Editing a minibinder against a MobA-like NTP transferase domain

Our target was the MobA-like NTP transferase domain-containing protein from an Elusimicrobiota bacterium.

Target sequence: MEAFEPPQVYLLAAGQGRRAGGPKAWRDCDGQPLLRRQLDFLCGFIAGERIAVSIQPDWLRRCQALDGRVQWVGVDPQAPALAAVLALARALPLDHWTYLIHVDMRVWQPEVYGLLAKRALPGTEAVVPVQGGRRGHPVLLSPRLKGVLSLLDPGRDRLDSWLRARDVAVVDVPFPCIHDNWNF

Starting binder sequence: DEYEEEFFFLFKKFVKSTGPTRNFYMFLFLDELEQNPEMKKFIKKQQKKYPNDKILQKFVKLIFKKQ

Structure prediction before any mutation:
């Protein structure tokens, strides 16, 4: 009954990219960093103040020069993904439905994000897309998870296990790009 | 009709929005039209029903000028 509020984004970009020969965030994507390309896409339909990005701490000055609209959050690149999500949630609280996506997830069809948002019903904890019978990305997180998320311990809990235990709704989408990632 | 209520709700959100948020609602709205072509008839009815609603008239022109 309340008006649908615009969603937020937690963008995970602090990874070291060992298999890719270095951090994927700075990989060239048609003449610019992948991080830039991903932000340009997201900022096309999500206001910058609703985007928080986890980065390695020594990138802060470079990232601020790259884009001043979003919240840059320094996280230890050796820390598990859950620690990054917790840091993002401290900087931009999970007060709205929030897309959780990694910088290398090339889900560059805005219709995917809209279809997930349409399925964000009050009783649902998370929404994921399905194409060809396979789940993909991003994950859309409910604000109802705010309390539970805040209690997680990255030394004990794992992001992937925690997500699998959520009450997840699925949305069929016609876009194979939901599977386009490197480390997931 | 619940389809008409949701469609009209999204339309109002689109009209009230600016910047990237407007694009977000536009994608929701255009997807709805693609999935339910008979919503075009609904929009035409609303256009005729409220001829003095300048926002509605502008939106209808935008939808039916684009493929």
């Amino acid at each position: 009954m309340e008006a649908f509020e615009p969603p937020q984004v937690y963008l995970l970009a602090a990874g070291q990219g060992r298999r890719a020969g270095g951090p994927k965030a700075w990989r060239d994507c048609d003449g610019q960093p992948l991080l830039r390309r991903q932000l340009d896409f997201l900022c096309g339909f999500i206001a910058g103040e609703r985007i928080a990005v986890s980065i390695q701490p020594d990138w802060l000055r470079r990232c601020q020069a790259l884009d001043g609209r979003v919240q840059w959050v320094g996280v230890d690149p050796q820390a598990p993904a859950l620690a990054a999500v917790l840091a993002l949630a401290r900087a931009l609280p999970l007060d709205h439905w929030t897309y959780l996506i990694h910088v290398d997830m090339r889900v560059w069809q805005p219709e995917v994000y809209g279809l997930l948002a349409k399925r964000a019903l009050p009783g649902t904890e998370a929404v994921v897309p399905v194409q060809g019978g396979r789940r993909g990305h991003p994950v859309l997180l409910s604000p109802r998870l705010k309390g539970v998320l805040s209690l997680l311990d990255p030394g004990r809990d794992r992001l992937d296990s925690w997500l699998r235990a959520r009450d997840v709704a699925v949305v069929d989408v016609p876009f194979p790009c939901i599977h386009d990632n490197w480390n997931f | 009709d619940e389809y008409e209520e949701e469609f009209f709700f999204l339309f109002k959100k689109f009209v009230k929005s600016t910047g990237p948020t407007r694009n977000f609602y536009m994608f929701l709205f255009l997807d709805e039209l693609e999935q339910n072509p008979e919503m075009k008839k609904f929009i035409k009815k609303q256009q005729k029903k409220y001829p003095n609603d300048k926002i509605l008239q502008k939106f209808v022109k935008l939808i039916f000028k684009k493929q």

Every structure and binding outcome here was predicted by computer, and none was measured.

We began with D31V, in the binder's second helix, where Asp31 had formed a salt bridge with the target's Lys118. The edit was predicted to strengthen binding. Valine settled against the target's Gly114 and Leu115, and the binder's Gln35 took up a contact with Lys118 as its Leu28 gave one up. Why might trading away a salt bridge pay? Exposed charge pairs compete with water, and glycine leaves an open patch on a helix, which a small nonpolar side chain probably covered to better effect. This design became the parent, the running best on which further edits were made.

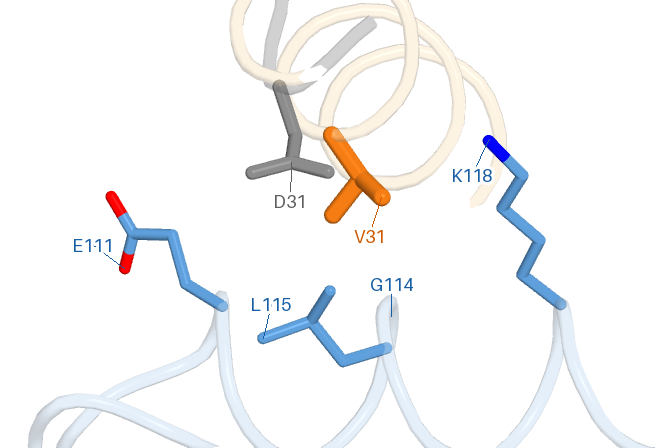
D31V beside the target's Glu111, Gly114, Leu115 and Lys118, with the old side chain in gray, the new one in orange and target residues in blue. Here and below, any dashes link polar atoms that lie close in one sampled model; a bond that most other predictions lack is treated as absent in the text.

Round two tried L10I in the binder's first helix, where Leu10 had no stable contact with the target. Predicted binding stayed about level. Isoleucine reached the target's Met1, while the binder's Leu28 traded the target's Gly114 for Lys118. Chain ends are often mobile, so touching Met1 may have been worth little. We kept the parent.

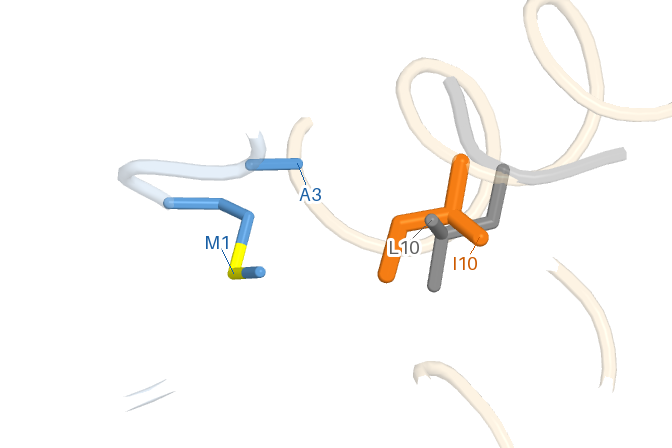
L10I with the target's Met1 and Ala3.

Round three combined E6H, P20L and F27Y. The binder's Glu6 had touched the target's Met1, its Pro20 had nestled against Cys43, Phe45, Ile46 and Ala47, and its Phe27 had rested on Phe45 and Pro110. This variant came out far behind in the prediction and was dropped. It could not be placed on the target with confidence, so there were no new contacts to read. Replacing a compact proline or adding a hydroxyl at a nonpolar patch could each have hurt, but we could not single out any of the three edits.

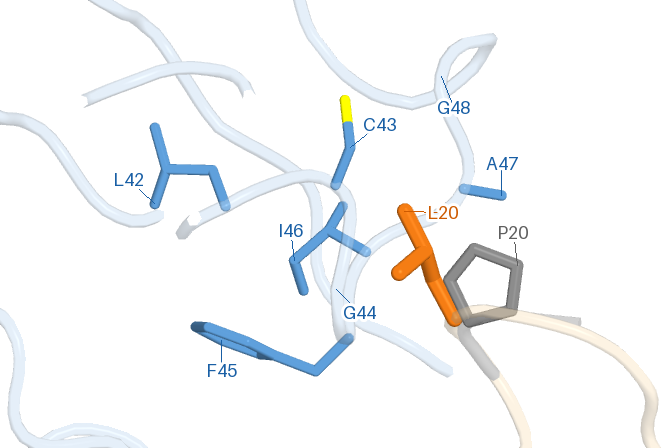
P20L, with the variant laid onto the earlier design's pose, beside target residues Leu42 through Gly48.

Next came F9S, in the first helix, where the binder's Phe9 had leaned on the target's Glu2. This edit was expected to enhance affinity. Serine made no lasting contact of its own, although the binder's Gln35 gained one with the target's Leu115. Perhaps a large greasy ring had been a poor neighbor for an acidic residue, but the contacts did not really explain the gain. Ser9 joined Val31 in the parent.

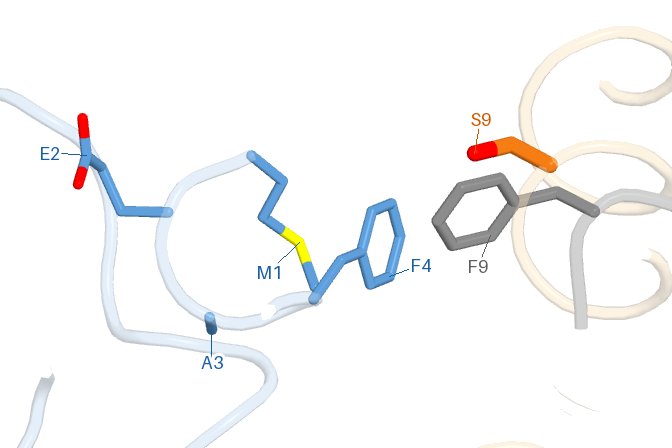
F9S near the target's Met1, Glu2, Ala3 and Phe4.

Round five brought T21L, Y25L and F27M, all in the second helix. The binder's Thr21 had touched the target's Pro6, and its Phe27 had lain on Phe45 and Pro110. Its Tyr25 had both packed against the target's Phe4 and hydrogen-bonded to that residue's backbone. Together, the edits were predicted to weaken binding.

Both new leucines touched the target's Phe4, and Leu21 kept Pro6, but Leu25 could not make the hydrogen bond, even as the binder's Lys13 formed one to the backbone of Phe4. Met27 left the target's Phe45 and lay along Pro110, Glu111, Tyr113 and Gly114, and the binder's Pro20 lost Cys43. The fresh contacts apparently failed to repay what was lost, though the cost could not be divided among the edits. The parent stood.

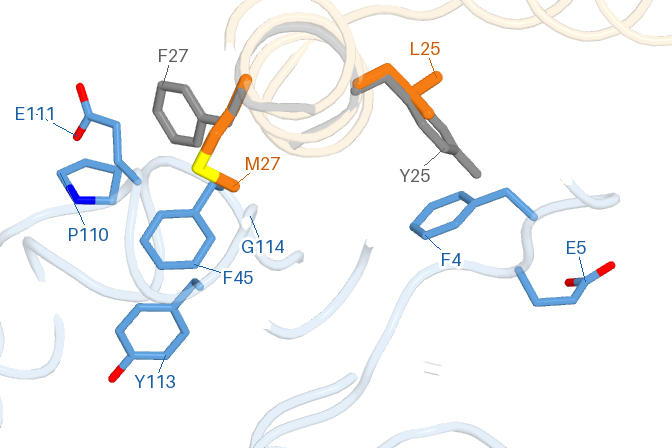
F27M and Y25L among the target's Phe4, Glu5, Phe45, Pro110, Glu111, Tyr113 and Gly114.

In round six, T21D changed only the threonine that sat against the target's Pro6. The prediction hardly moved. Aspartate kept that contact and added a salt bridge to the target's Arg50. Pulling water away from two charges can cost about as much as pairing them returns, which may be what happened here. We stayed with Thr21.

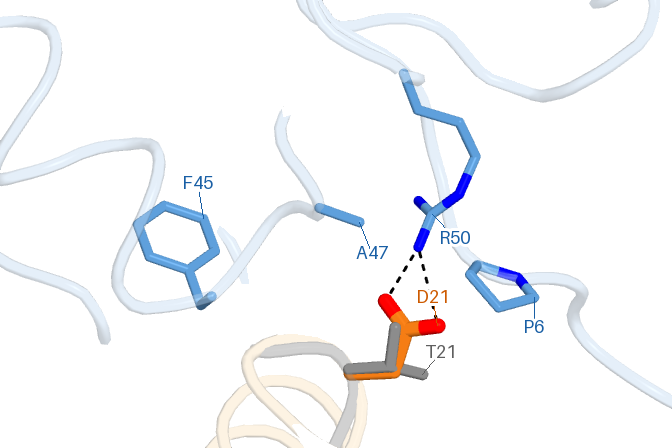
T21D with the target's Pro6, Phe45, Ala47 and Arg50.

Then we had K13V. In the first helix, the binder's Lys13 had packed against the target's Phe4 and paired with its Glu5. Expected affinity was essentially unchanged. Valine held on to neither residue, and the binder's Gln35 slipped off the target's Leu115, so these contacts seemed to carry little weight. The edit was not taken forward.

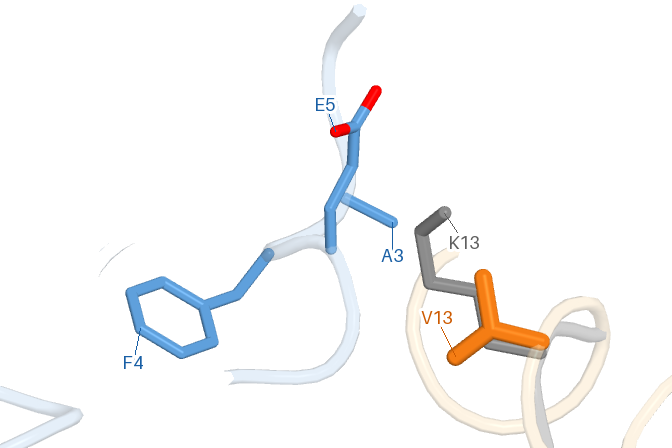
K13V beside the target's Ala3, Phe4 and Glu5.

Round eight made E32A, at a second-helix glutamate that had formed a salt bridge with the target's Lys118. The variant finished roughly even with the parent in the prediction. Alanine packed against that lysine, as did the binder's Leu28, while the binder's Glu6 took over the charge pairing and its Gln35 lost the target's Leu115. The bridge from position 32 looked replaceable, perhaps because another acid was within reach. Glu32 stayed.

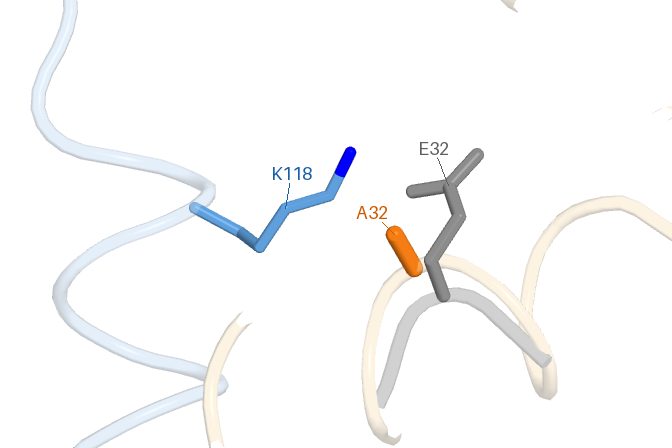
E32A next to the target's Lys118.

Round nine tested L28F. The binder's Leu28, in the middle of the second helix, had touched the target's Phe4 and Gly114. The edit was expected to reduce affinity sharply. Phenylalanine still met Phe4, but it lost Gly114 and lay against Ala117 and Lys118 instead. Most likely the rigid ring could not fit where leucine had, close against the target's helix, and disturbed the packing around it. We retained the leucine.

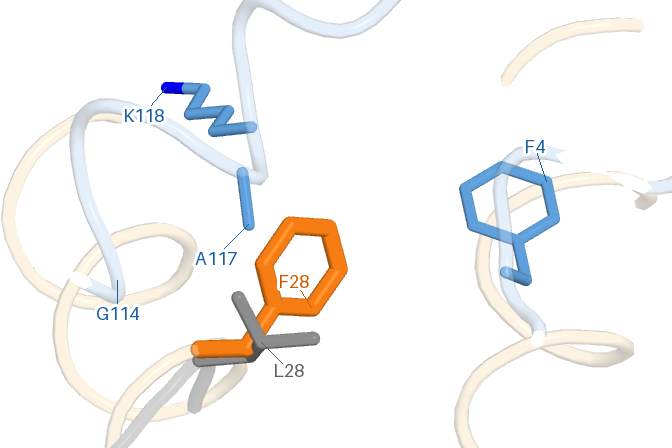
L28F among the target's Phe4, Gly114, Ala117 and Lys118.

One position along, round ten made F27I, where the binder's phenylalanine had rested on the target's Phe45 and Pro110. This design came out ahead in the prediction. Isoleucine touched the same residues, so the list of contacts alone gave no explanation. A compact, branched side chain may simply have fitted between them more comfortably than a ring, without drifting off Phe45 as methionine had. Ile27 went into the parent.

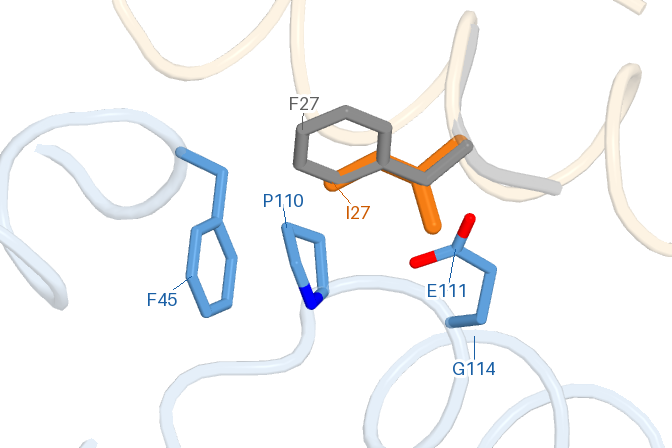
F27I with the target's Phe45, Pro110, Glu111 and Gly114.

Round eleven reversed a charge with E6R. The binder's Glu6 had packed against the target's Met1 and hydrogen-bonded to its backbone. Predicted binding was much the same afterward. Arginine gave up both interactions and sat near the target's Lys118, another positive charge. That even this was tolerated suggested a forgiving, water-exposed edge of the interface. The parent kept its glutamate.

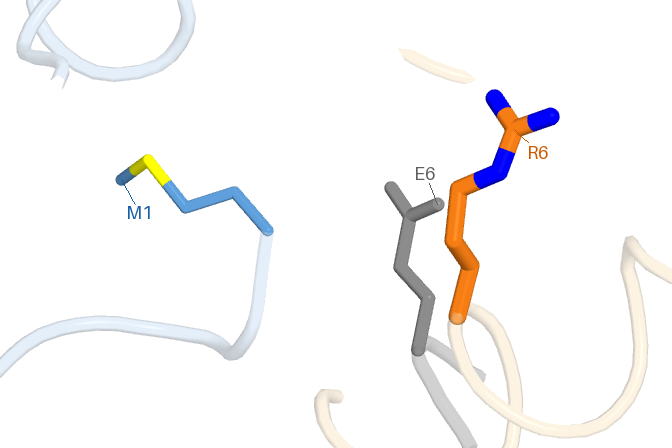
E6R near the target's Met1.

In round twelve, Y25L returned on its own. In the current parent, the binder's Tyr25 had been hydrogen-bonded to the backbone of the target's Phe4. The edit was predicted to weaken binding. Leucine found no steady partner, the binder's Lys13 lost its bridge to the target's Glu5, and its Pro20 again lost Cys43. The tyrosine's reach and hydroxyl probably helped hold the target's N-terminal loop and seat the binder's helix. This could also account for some of the loss in round five. Tyr25 remained.

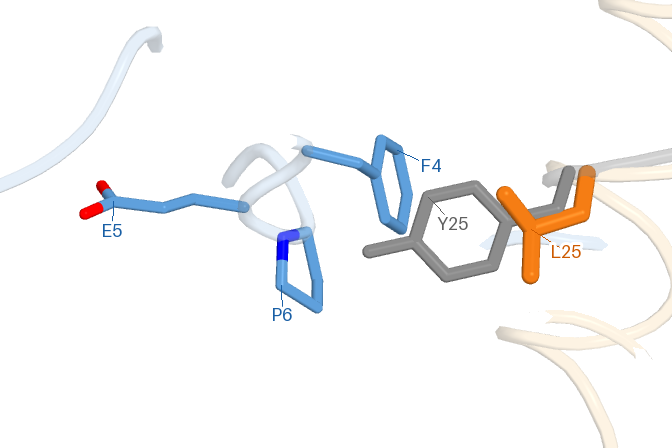
Y25L beside the target's Phe4, Glu5 and Pro6.

Round thirteen tried P20R, near the start of the second helix, where the binder's proline had sat against the target's Cys43, Phe45, Ile46 and Ala47. The variant fell behind the parent in the prediction. Yet arginine kept all those neighbors, added Gly44 and hydrogen-bonded to the backbone of Cys43, while the binder's Leu10 and Glu32 picked up the target's Met1. So more contacts were no guarantee. Proline's rigid ring may have shaped the start of the helix and suited this largely nonpolar spot, an idea consistent with the poor showing of the variant carrying Leu20. We kept Pro20.

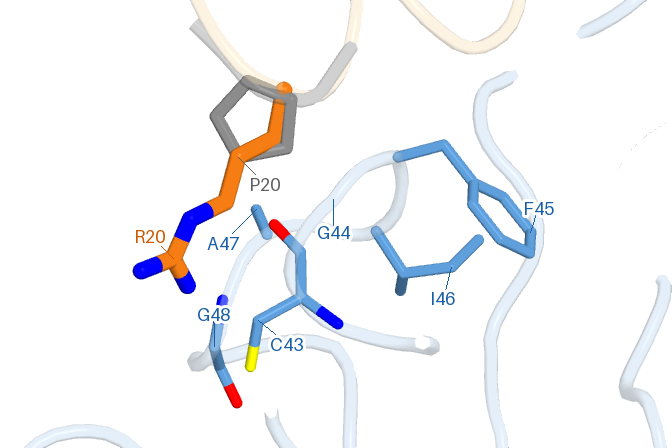
P20R against the target's Cys43, Gly44, Phe45, Ile46, Ala47 and Gly48.

Round fourteen combined E34K, M39A and K66F, in the binder's second, third and fourth helices respectively. None of the original residues had been in steady contact with the target. The combination was expected to enhance affinity. Lys34 packed against the target's Glu111 and formed a salt bridge with it, and the binder's Leu10, Phe29 and Glu32 gained contacts with the target's Met1. Ala39 and Phe66 stayed off the interface. Turning an acid into a base near Glu111 was a plausible reason, but it was never tested alone, and the other edits might have acted through the binder's fold. All three entered the parent.

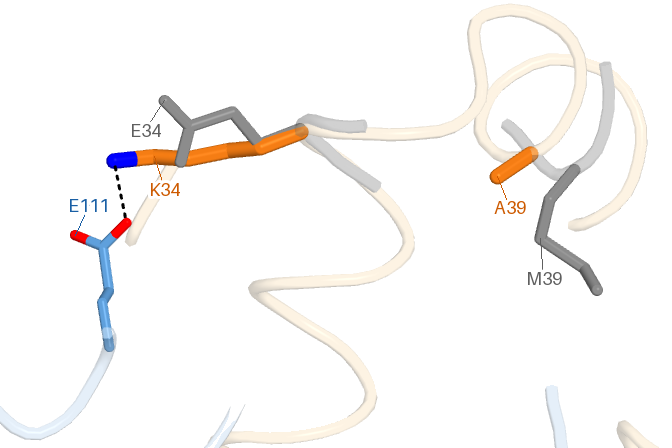
E34K and M39A, with the target's Glu111.

Round fifteen revisited L10I, now that the binder's Leu10 touched the target's Met1. The prediction showed no clear difference from the parent. Isoleucine lost that contact, as did the binder's Phe29 and Glu32, and its Glu6 lost the hydrogen bond to the Met1 backbone. Whether this edit gained Met1, as in round two, or lost it, the outcome was similar, which argued that the target's first residue was a minor partner. Leu10 stayed.

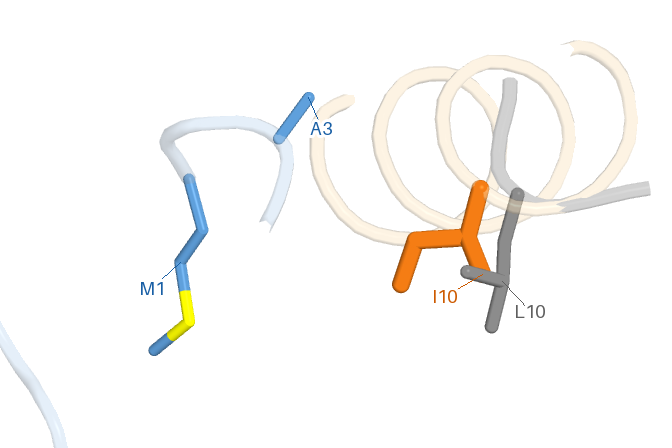
L10I in the later parent, with the target's Met1 and Ala3.

That left the design from round fourteen as the overall best, carrying F9S, F27I, D31V, E34K, M39A and K66F. It came out far ahead of the starting binder in the prediction, and its interface was modelled with confidence.

Final binder sequence: DEYEEEFFSLFKKFVKSTGPTRNFYMILFLVELKQNPEAKKFIKKQQKKYPNDKILQKFVKLIFKFQ

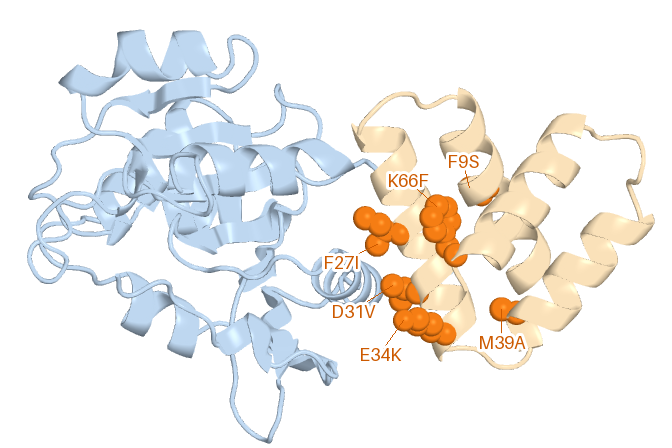
The whole final complex, with the target in pale blue, the binder in pale orange and side chains that differ from the start as orange spheres.

So what did this target want? The predictions favored a binder whose second helix carried the interface with closely fitted, mostly nonpolar side chains. That meant proline at 20 against the target's Cys43 to Ala47 stretch, isoleucine at 27 on Phe45 and Pro110, leucine at 28 over Gly114, and valine rather than aspartate at 31 by Gly114 and Leu115. Tyrosine at 25 was preferred, probably for its hydrogen bond to the backbone of the target's Phe4. The binder's Asn23, bonded to the backbone of the target's Gly44, and its Phe24, against Phe4, Pro7, Phe45 and Ala117, also sat in this core, although neither was varied.

Around the edge, the predictions favored serine over phenylalanine at binder position 9 and, with less certainty, lysine at 34 opposite the target's Glu111. They were largely indifferent to the single edits at 6, 10, 13, 21 and 32, even when salt bridges came or went. What they advised against was arginine in place of Pro20, leucine in place of Tyr25 and, most strongly among the single edits, a bulky phenylalanine ring at 28.